The target is HPr from Planctomycetota, a phosphocarrier protein, and the sequence shown may be one domain of it.

Target: MAENSLTRVVTVNNSQGLHARPAHALVNLTSQYDCDIEIIRDGEAVDGKSILAILTLGAEQGIQLTLRATGRDADDALEALEEQFAKGFGENGDEAQEQESQTSG

The site comprises helical residues A20, R21, H24, I51, L52, A53, L55 and T56, with K49 and S50 in a loop. A 69-residue minibinder faces it with its first two helices.

Starting binder: MSAFKEIYEVYKKEPKEDQKIFDKMFAEMLIEYDLSDSDFEILAERLKQSDNPLKVLFAFIEEIKKRNQ

Structure prediction before any mutation:
């Protein structure tokens, strides 16, 4: 069976890299999708649904990763992951913003 | 080689069902406790010498819990 895989390139925006907190959030997200997900750094692919595998990447801030997804939910998964990588997985860092309840009337 | 890669190499040899349990326990440990590099090195060494990685991880987490009480 030939399966089409989809890819997206993302950048790690977390100031401390893909450490335990964002790695945990990443796995919580990938586990929701019905597809195979791989995270590739410098040609080395790891299982995007294993927190241990993700931590072995040692991905620091600024590192580019290729996300590869195959299966029914692949496009939705990549879209969600791309958004979360851009937001640093909600971590209070360079990209995370705390919303003031009143910034304008 | 980082301790995470050593732990991962032991983990990869386990059945998928055990891998899922291991990942969950490991993730919860990382979130709950501040572990040092030497803690991970100790865990990696124990895992390399055992036939039962889940049991080793469980015991290790119990030690960390007692240390933080």
């Amino acid at each position: 069976m030939a399966e089409n895989s989809l890819t997206r390139v993302v950048t790690v925006n977390n100031s401390q890299g893909l450490h335990a907190r964002p790695a945990h959030a990443l796995v919580n997200l990938t586990s929701q999708y019905d597809c195979d997900i791989e995270i590739i750094r410098d040609g080395e692919a790891v299982d995007g649904k294993s927190i241990l595998a993700i931590l072995t990447l040692g991905a620091e801030q600024g590192i580019q990763l290729t996300l590869r997804a195959t299966g029914r939910d692949a496009d939705d998964a990549l879209e969600a992951l791309e958004e979360q990588f851009a937001k640093g997985f909600g971590e209070n860092g360079d990209e995370a913003q705390e919303q003031e309840s009143q910034t304008s009337g | 080689m980082s301790a995470f890669k050593e732990i991962y190499e032991v983990y990869k040899k386990e059945p998928k069902e055990d891998q899922k349990i291991f990942d969950k326990m490991f993730a919860e440990m990382l979130i709950e406790y501040d572990l040092s590099d030497s803690d991970f090195e100790i865990l990696a060494e124990r895992l390399k010498q055992s036939d039962n990685p889940l049991k080793v991880l469980f015991a290790f987490i119990e030690e960390i819990k007692k240390r933080n009480q």

All structures and binding outcomes here are computed, not measured. Each variant is compared with its parent, the best design so far. Edited positions belong to the binder.

## Variant 1: Y11→D

Should the binder carry Y11→D, its predicted affinity holds about steady. In helix 1, Y11 hydrogen-bonds to target S50 and packs against target L52. Aspartate keeps only the packing, and binder K5 loses touch with target T56. The hydrogen bond appears dispensable, and the parent stays.

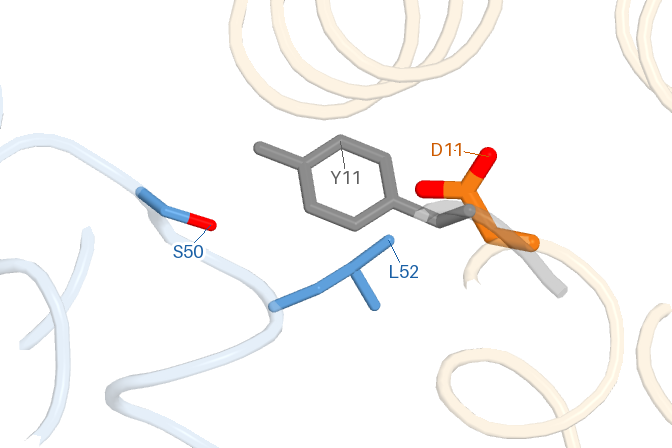
Y11→D beside target S50 and L52, with the old side chain gray, the new one orange and target residues blue. Dashes in these pictures mark polar contacts in a single prediction; the text counts only contacts that most of the models share.

## Variant 2: L30→K

The predicted affinity of the L30→K variant comes out far behind the parent's. L30, in helix 2, rests against target A20, whereas the lysine variant has no reliable placement on the target. A charge is probably costly against this nonpolar surface. The edit is dropped.

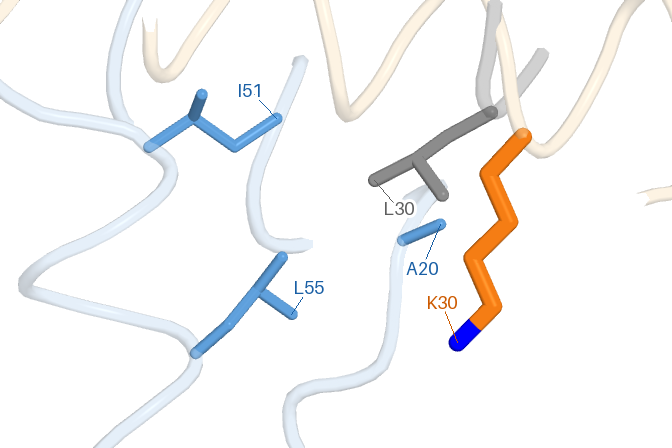
L30→K, overlaid on the parent's pose, near target A20, I51 and L55.

## Variant 3: Y11→M

With Y11→M, predicted affinity increases. Like aspartate, methionine gives up the bond to target S50 and retains contact with target L52, but its flexible, nonpolar chain plausibly suits the leucine better. This variant becomes the parent.

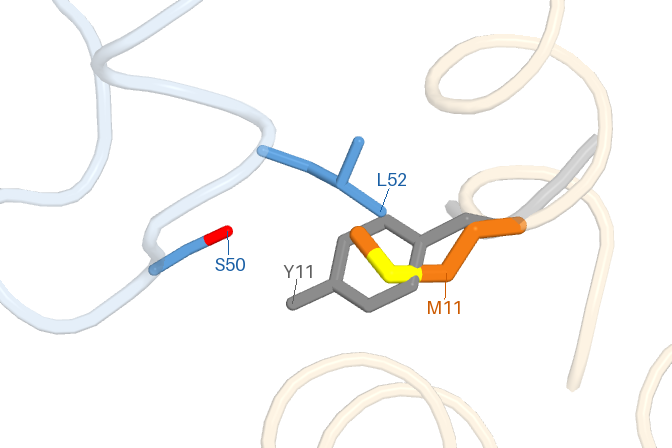
Y11→M beside target S50 and L52.

## Variant 4: D23→Y and L30→E

For D23→Y with L30→E, we'd expect binding far weaker than the parent's. D23, in helix 2, hydrogen-bonds to target S50 and the backbone of I51 and L52, while binder L30 now touches target A20 and I51. The variant finds no dependable pose. Either removing the carboxylate at 23 or charging position 30 could be responsible, and neither edit is kept.

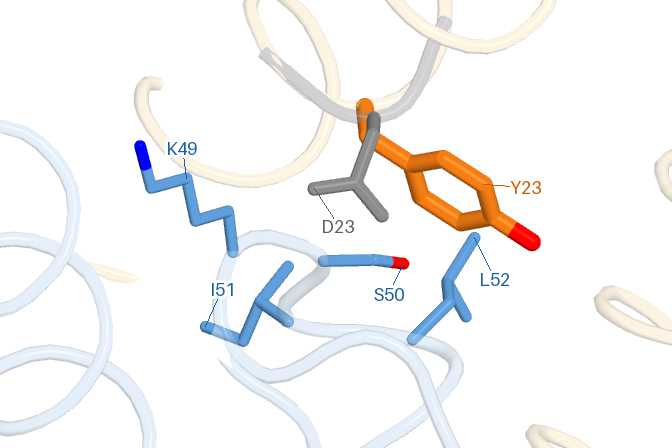
D23→Y, overlaid on the parent's pose, near target K49, S50, I51 and L52.

## Variant 5: F26→L and A27→G

Together, F26→L and A27→G improve predicted affinity. Both shrink side chains in helix 2. Leucine preserves phenylalanine's contact with target L52, while glycine only grazes target H24 and I51, where alanine lay against I51. Binder F4 gains contact with L52, and D23 stops packing against I51. Less bulk may let the helices settle better, though neither edit can be credited alone. Both pass into the new parent.

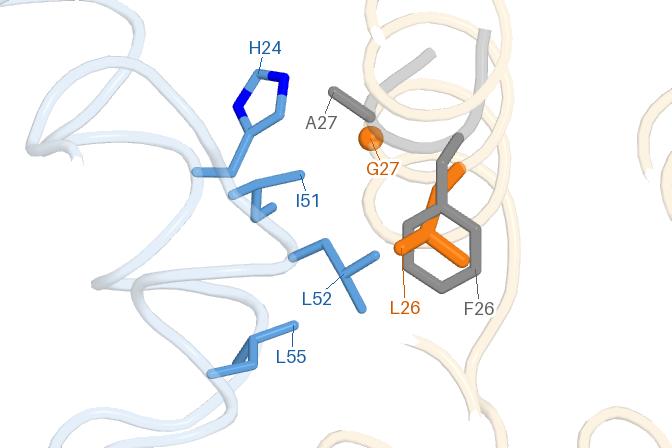
F26→L and A27→G near target H24, I51, L52 and L55.

## Variant 6: K5→E

Should K5→E be adopted, the target is predicted to be held about equally tightly. In helix 1, the parent's lysine only brushes target T56. Glutamate rests against it, and binder D23 regains packing with target I51. Charge seems to matter little at position 5, and the parent stands.

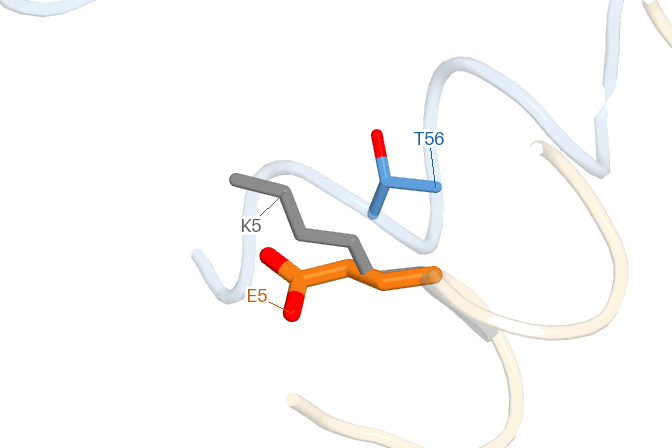
K5→E beside target T56.

## Variant 7: F22→I and I31→Q

If the binder carries F22→I and I31→Q, both in helix 2, its predicted affinity falls sharply. Isoleucine scarcely reaches target L52, which F22 covered, and binder F4 also loses L52. Glutamine keeps contact with target H24 and adds a hydrogen bond to it, while binder D23 regains packing with target I51. Poorer coverage of L52 may outweigh these additions, but the edits are not separated. Both are dropped.

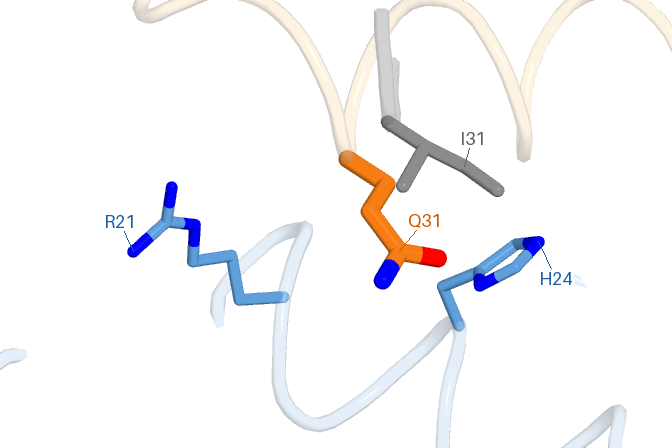
I31→Q near target R21 and H24.

## Variant 8: F4→A and L30→F

The variant combining F4→A and L30→F comes out far behind in predicted affinity. The parent's F4, in helix 1, spans target L52, L55 and T56, and its L30 meets target A20 and I51. No trustworthy pose emerges after the edits. Alanine may leave a gap, phenylalanine may crowd its site, or both. The parent is retained.

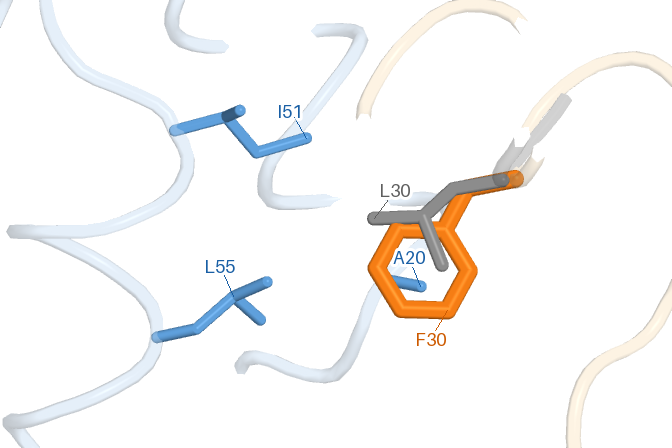
L30→F, overlaid on the parent's pose, near target A20, I51 and L55.

## Variant 9: I31→L

In the event of I31→L, affinity will probably decrease. Both isomers lie against target H24, so the contacts do not explain the loss, though branching may affect the fit. Isoleucine stays.

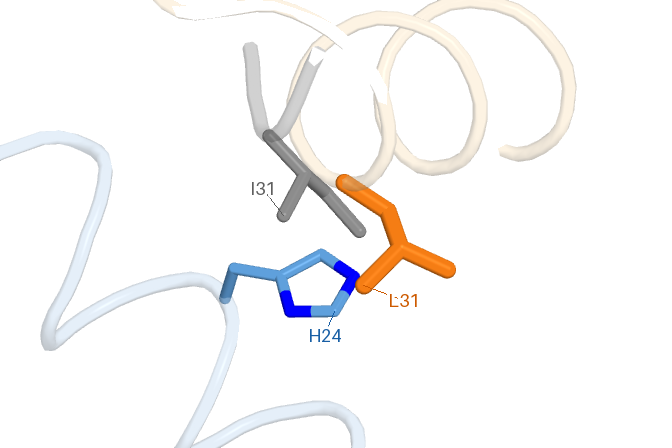
I31→L beside target H24.

## Variant 10: L30→N

For L30→N, we'd expect much weaker binding than the parent's. Leucine's packing against target A20 and I51 gives way to an uncertain pose. Asparagine is similar in size and uncharged, which suggests that polarity is enough to disrupt this patch. The edit is discarded.

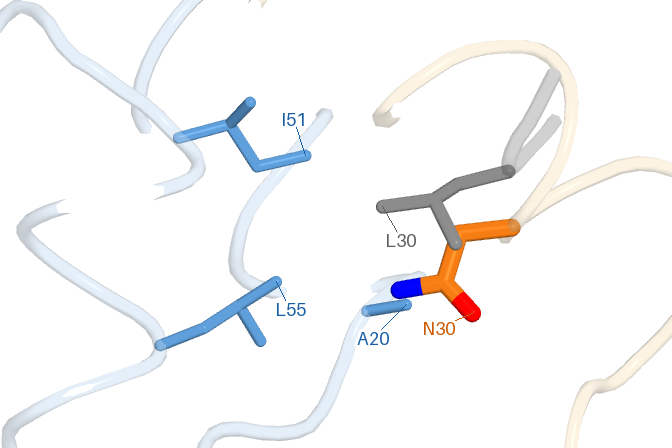
L30→N near target A20, I51 and L55.

## Variant 11: M1→S

The edit M1→S improves predicted affinity. Neither residue, in the loop at the binder's N-terminus, touches the target consistently, although binder K5 now settles against target T56. Serine might favor the start of helix 1, but direct contacts offer no explanation. This variant becomes the parent.

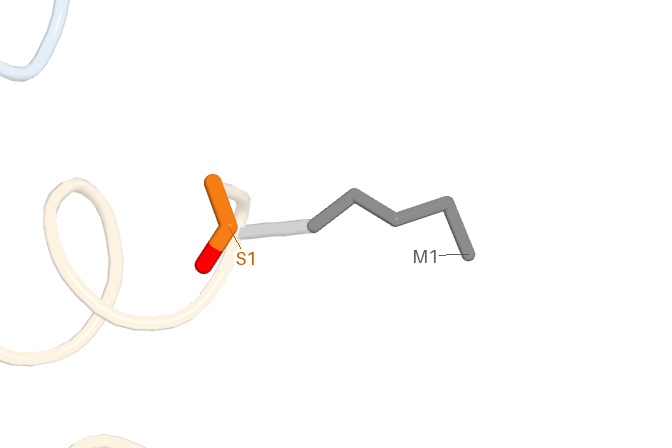
M1→S, with the old binder overlaid on the new pose and no target residue close enough to draw.

## Variant 12: A59→L

With A59→L adopted, the modelled hold on the target is about as tight as before. This helix 4 position makes no lasting target contact with either residue, so the added bulk seems to offer little. Binder F4 loses contact with target L52, and the parent is unchanged.

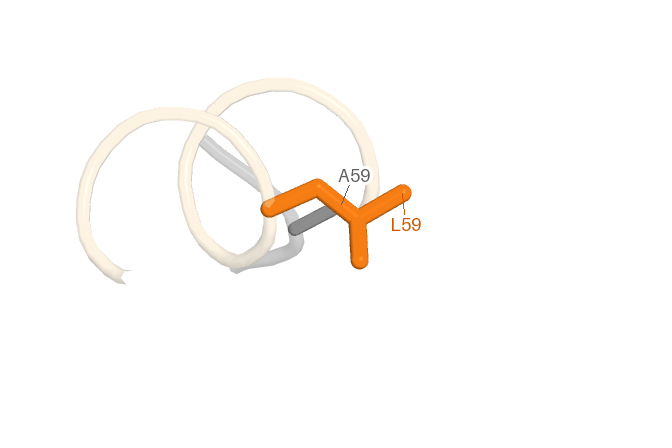
A59→L, with no target residue close enough to draw.

## Variant 13: F22→P

Should the binder carry F22→P, its predicted affinity falls steeply. Phenylalanine lies against target L52, while proline makes no stable target contact. Proline also lacks the backbone NH used in helical hydrogen bonding, so it may distort helix 2 besides uncovering L52. F22 is kept.

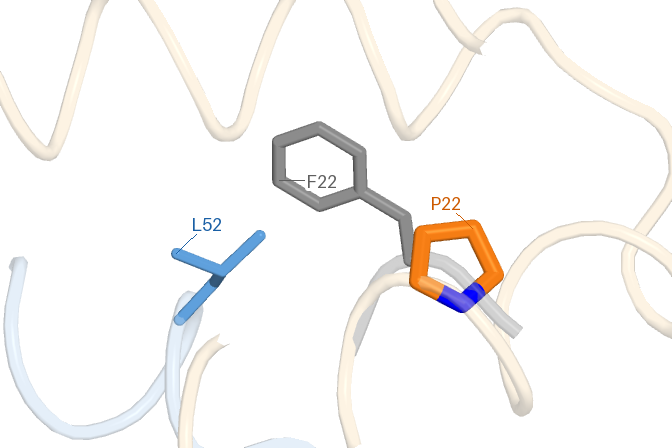
F22→P near target L52.

## Variant 14: I31→E

Set against the parent, I31→E comes out behind in predicted affinity. Isoleucine now touches both target R21 and H24. Glutamate keeps only H24, forming no salt bridge with the arginine, and binder F4 loses target L52. Fit appears to count for more here than opposite charge. The edit is dropped.

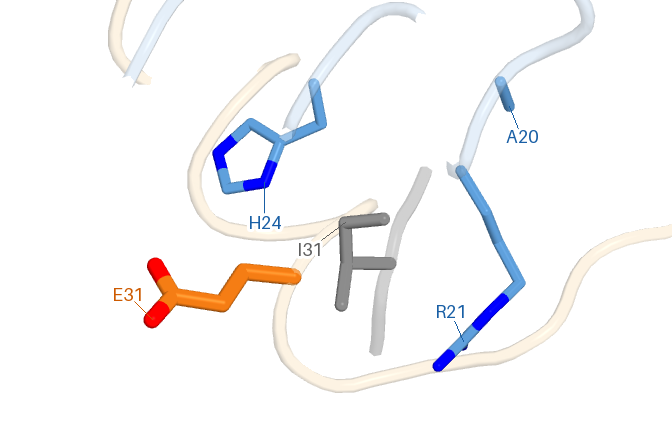
I31→E near target A20, R21 and H24.

## Variant 15: I31→Y

In the event of I31→Y, affinity will probably stay about the same. Tyrosine, like glutamate, keeps target H24 and loses R21, so that loss need not be costly. Its broad ring may compensate against the histidine in a way leucine and glutamate cannot. The parent remains.

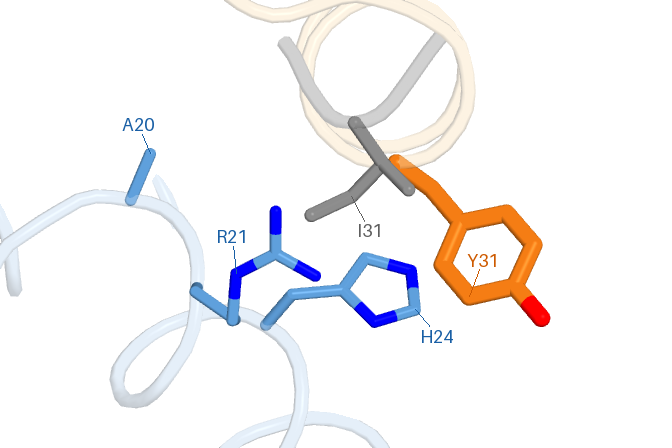
I31→Y near target A20, R21 and H24.

## Variant 16: F22→W and I31→N

For F22→W with I31→N, we'd expect binding far weaker than the parent's. Tryptophan, though aromatic, fails to maintain phenylalanine's contact with target L52. Asparagine leaves target H24 and only skims R21. With packing lost at both positions, the blame cannot be divided, and neither edit is carried forward.

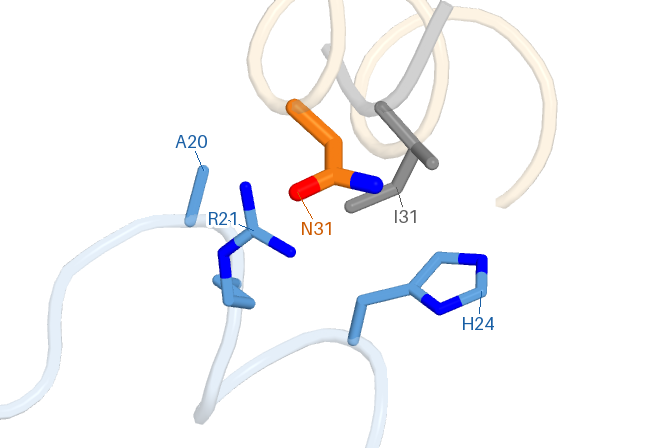
I31→N near target A20, R21 and H24.

## Variant 17: K5→M and D23→E

Together, K5→M and D23→E greatly weaken predicted affinity. Methionine keeps lysine's contact with target T56. Glutamate preserves the hydrogen bonds to target S50 and the I51 backbone, but loses the bond to the L52 backbone and the packing against I51. Binder F4 also loses L52. Since position 5 tolerated glutamate, the longer acid at 23 is the likelier cause, though it is not tested alone. The parent stays.

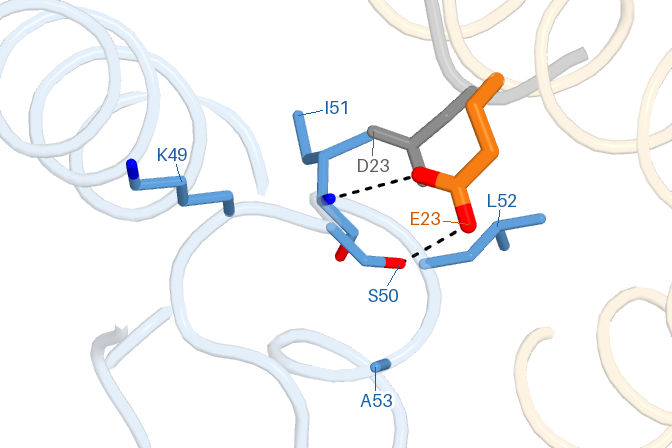
D23→E near target K49, S50, I51, L52 and A53.

## The resulting design

The best design is variant 11, carrying M1→S, Y11→M, F26→L and A27→G. Its interface is confidently modelled, and its predicted binding is far stronger than the starting binder's.

Final binder: SSAFKEIYEVMKKEPKEDQKIFDKMLGEMLIEYDLSDSDFEILAERLKQSDNPLKVLFAFIEEIKKRNQ

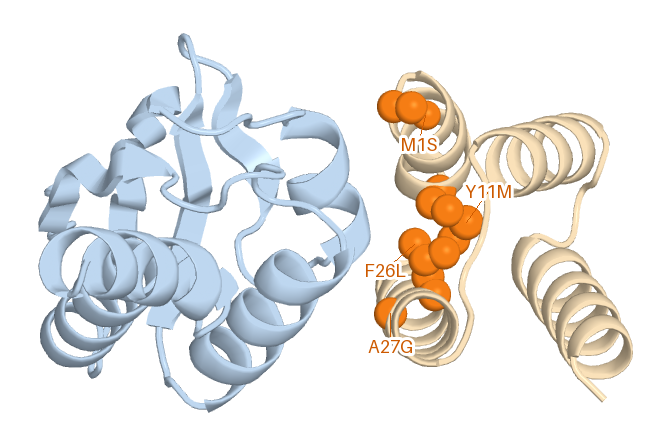
The final complex, with the target pale blue, the binder pale orange and side chains that differ from the start as orange spheres.

## What the target wants

The predictions favor a largely nonpolar enclosure for target L52, built from binder F4, I7, Y8, M11, F22 and L26. F4 and Y8 extend it toward target T56, though I7 and Y8 are untested and F4 is changed only in a pair. Methionine is preferred at 11, and every replacement tried for F22 loosens its contact with L52.

Beside this cluster, the predictions favor the short carboxylate of D23, which bonds to target S50 and the backbone of I51 and L52. They also favor leucine at 30 against target A20, and isoleucine or tyrosine at 31 against target H24. The L26 and G27 pair and serine at position 1 are worth keeping, while position 5 appears tolerant.

The changes to avoid, on these predictions, are polar or charged residues at 30, proline at 22, leucine or glutamate at 31 and, less certainly, longer side chains at 23.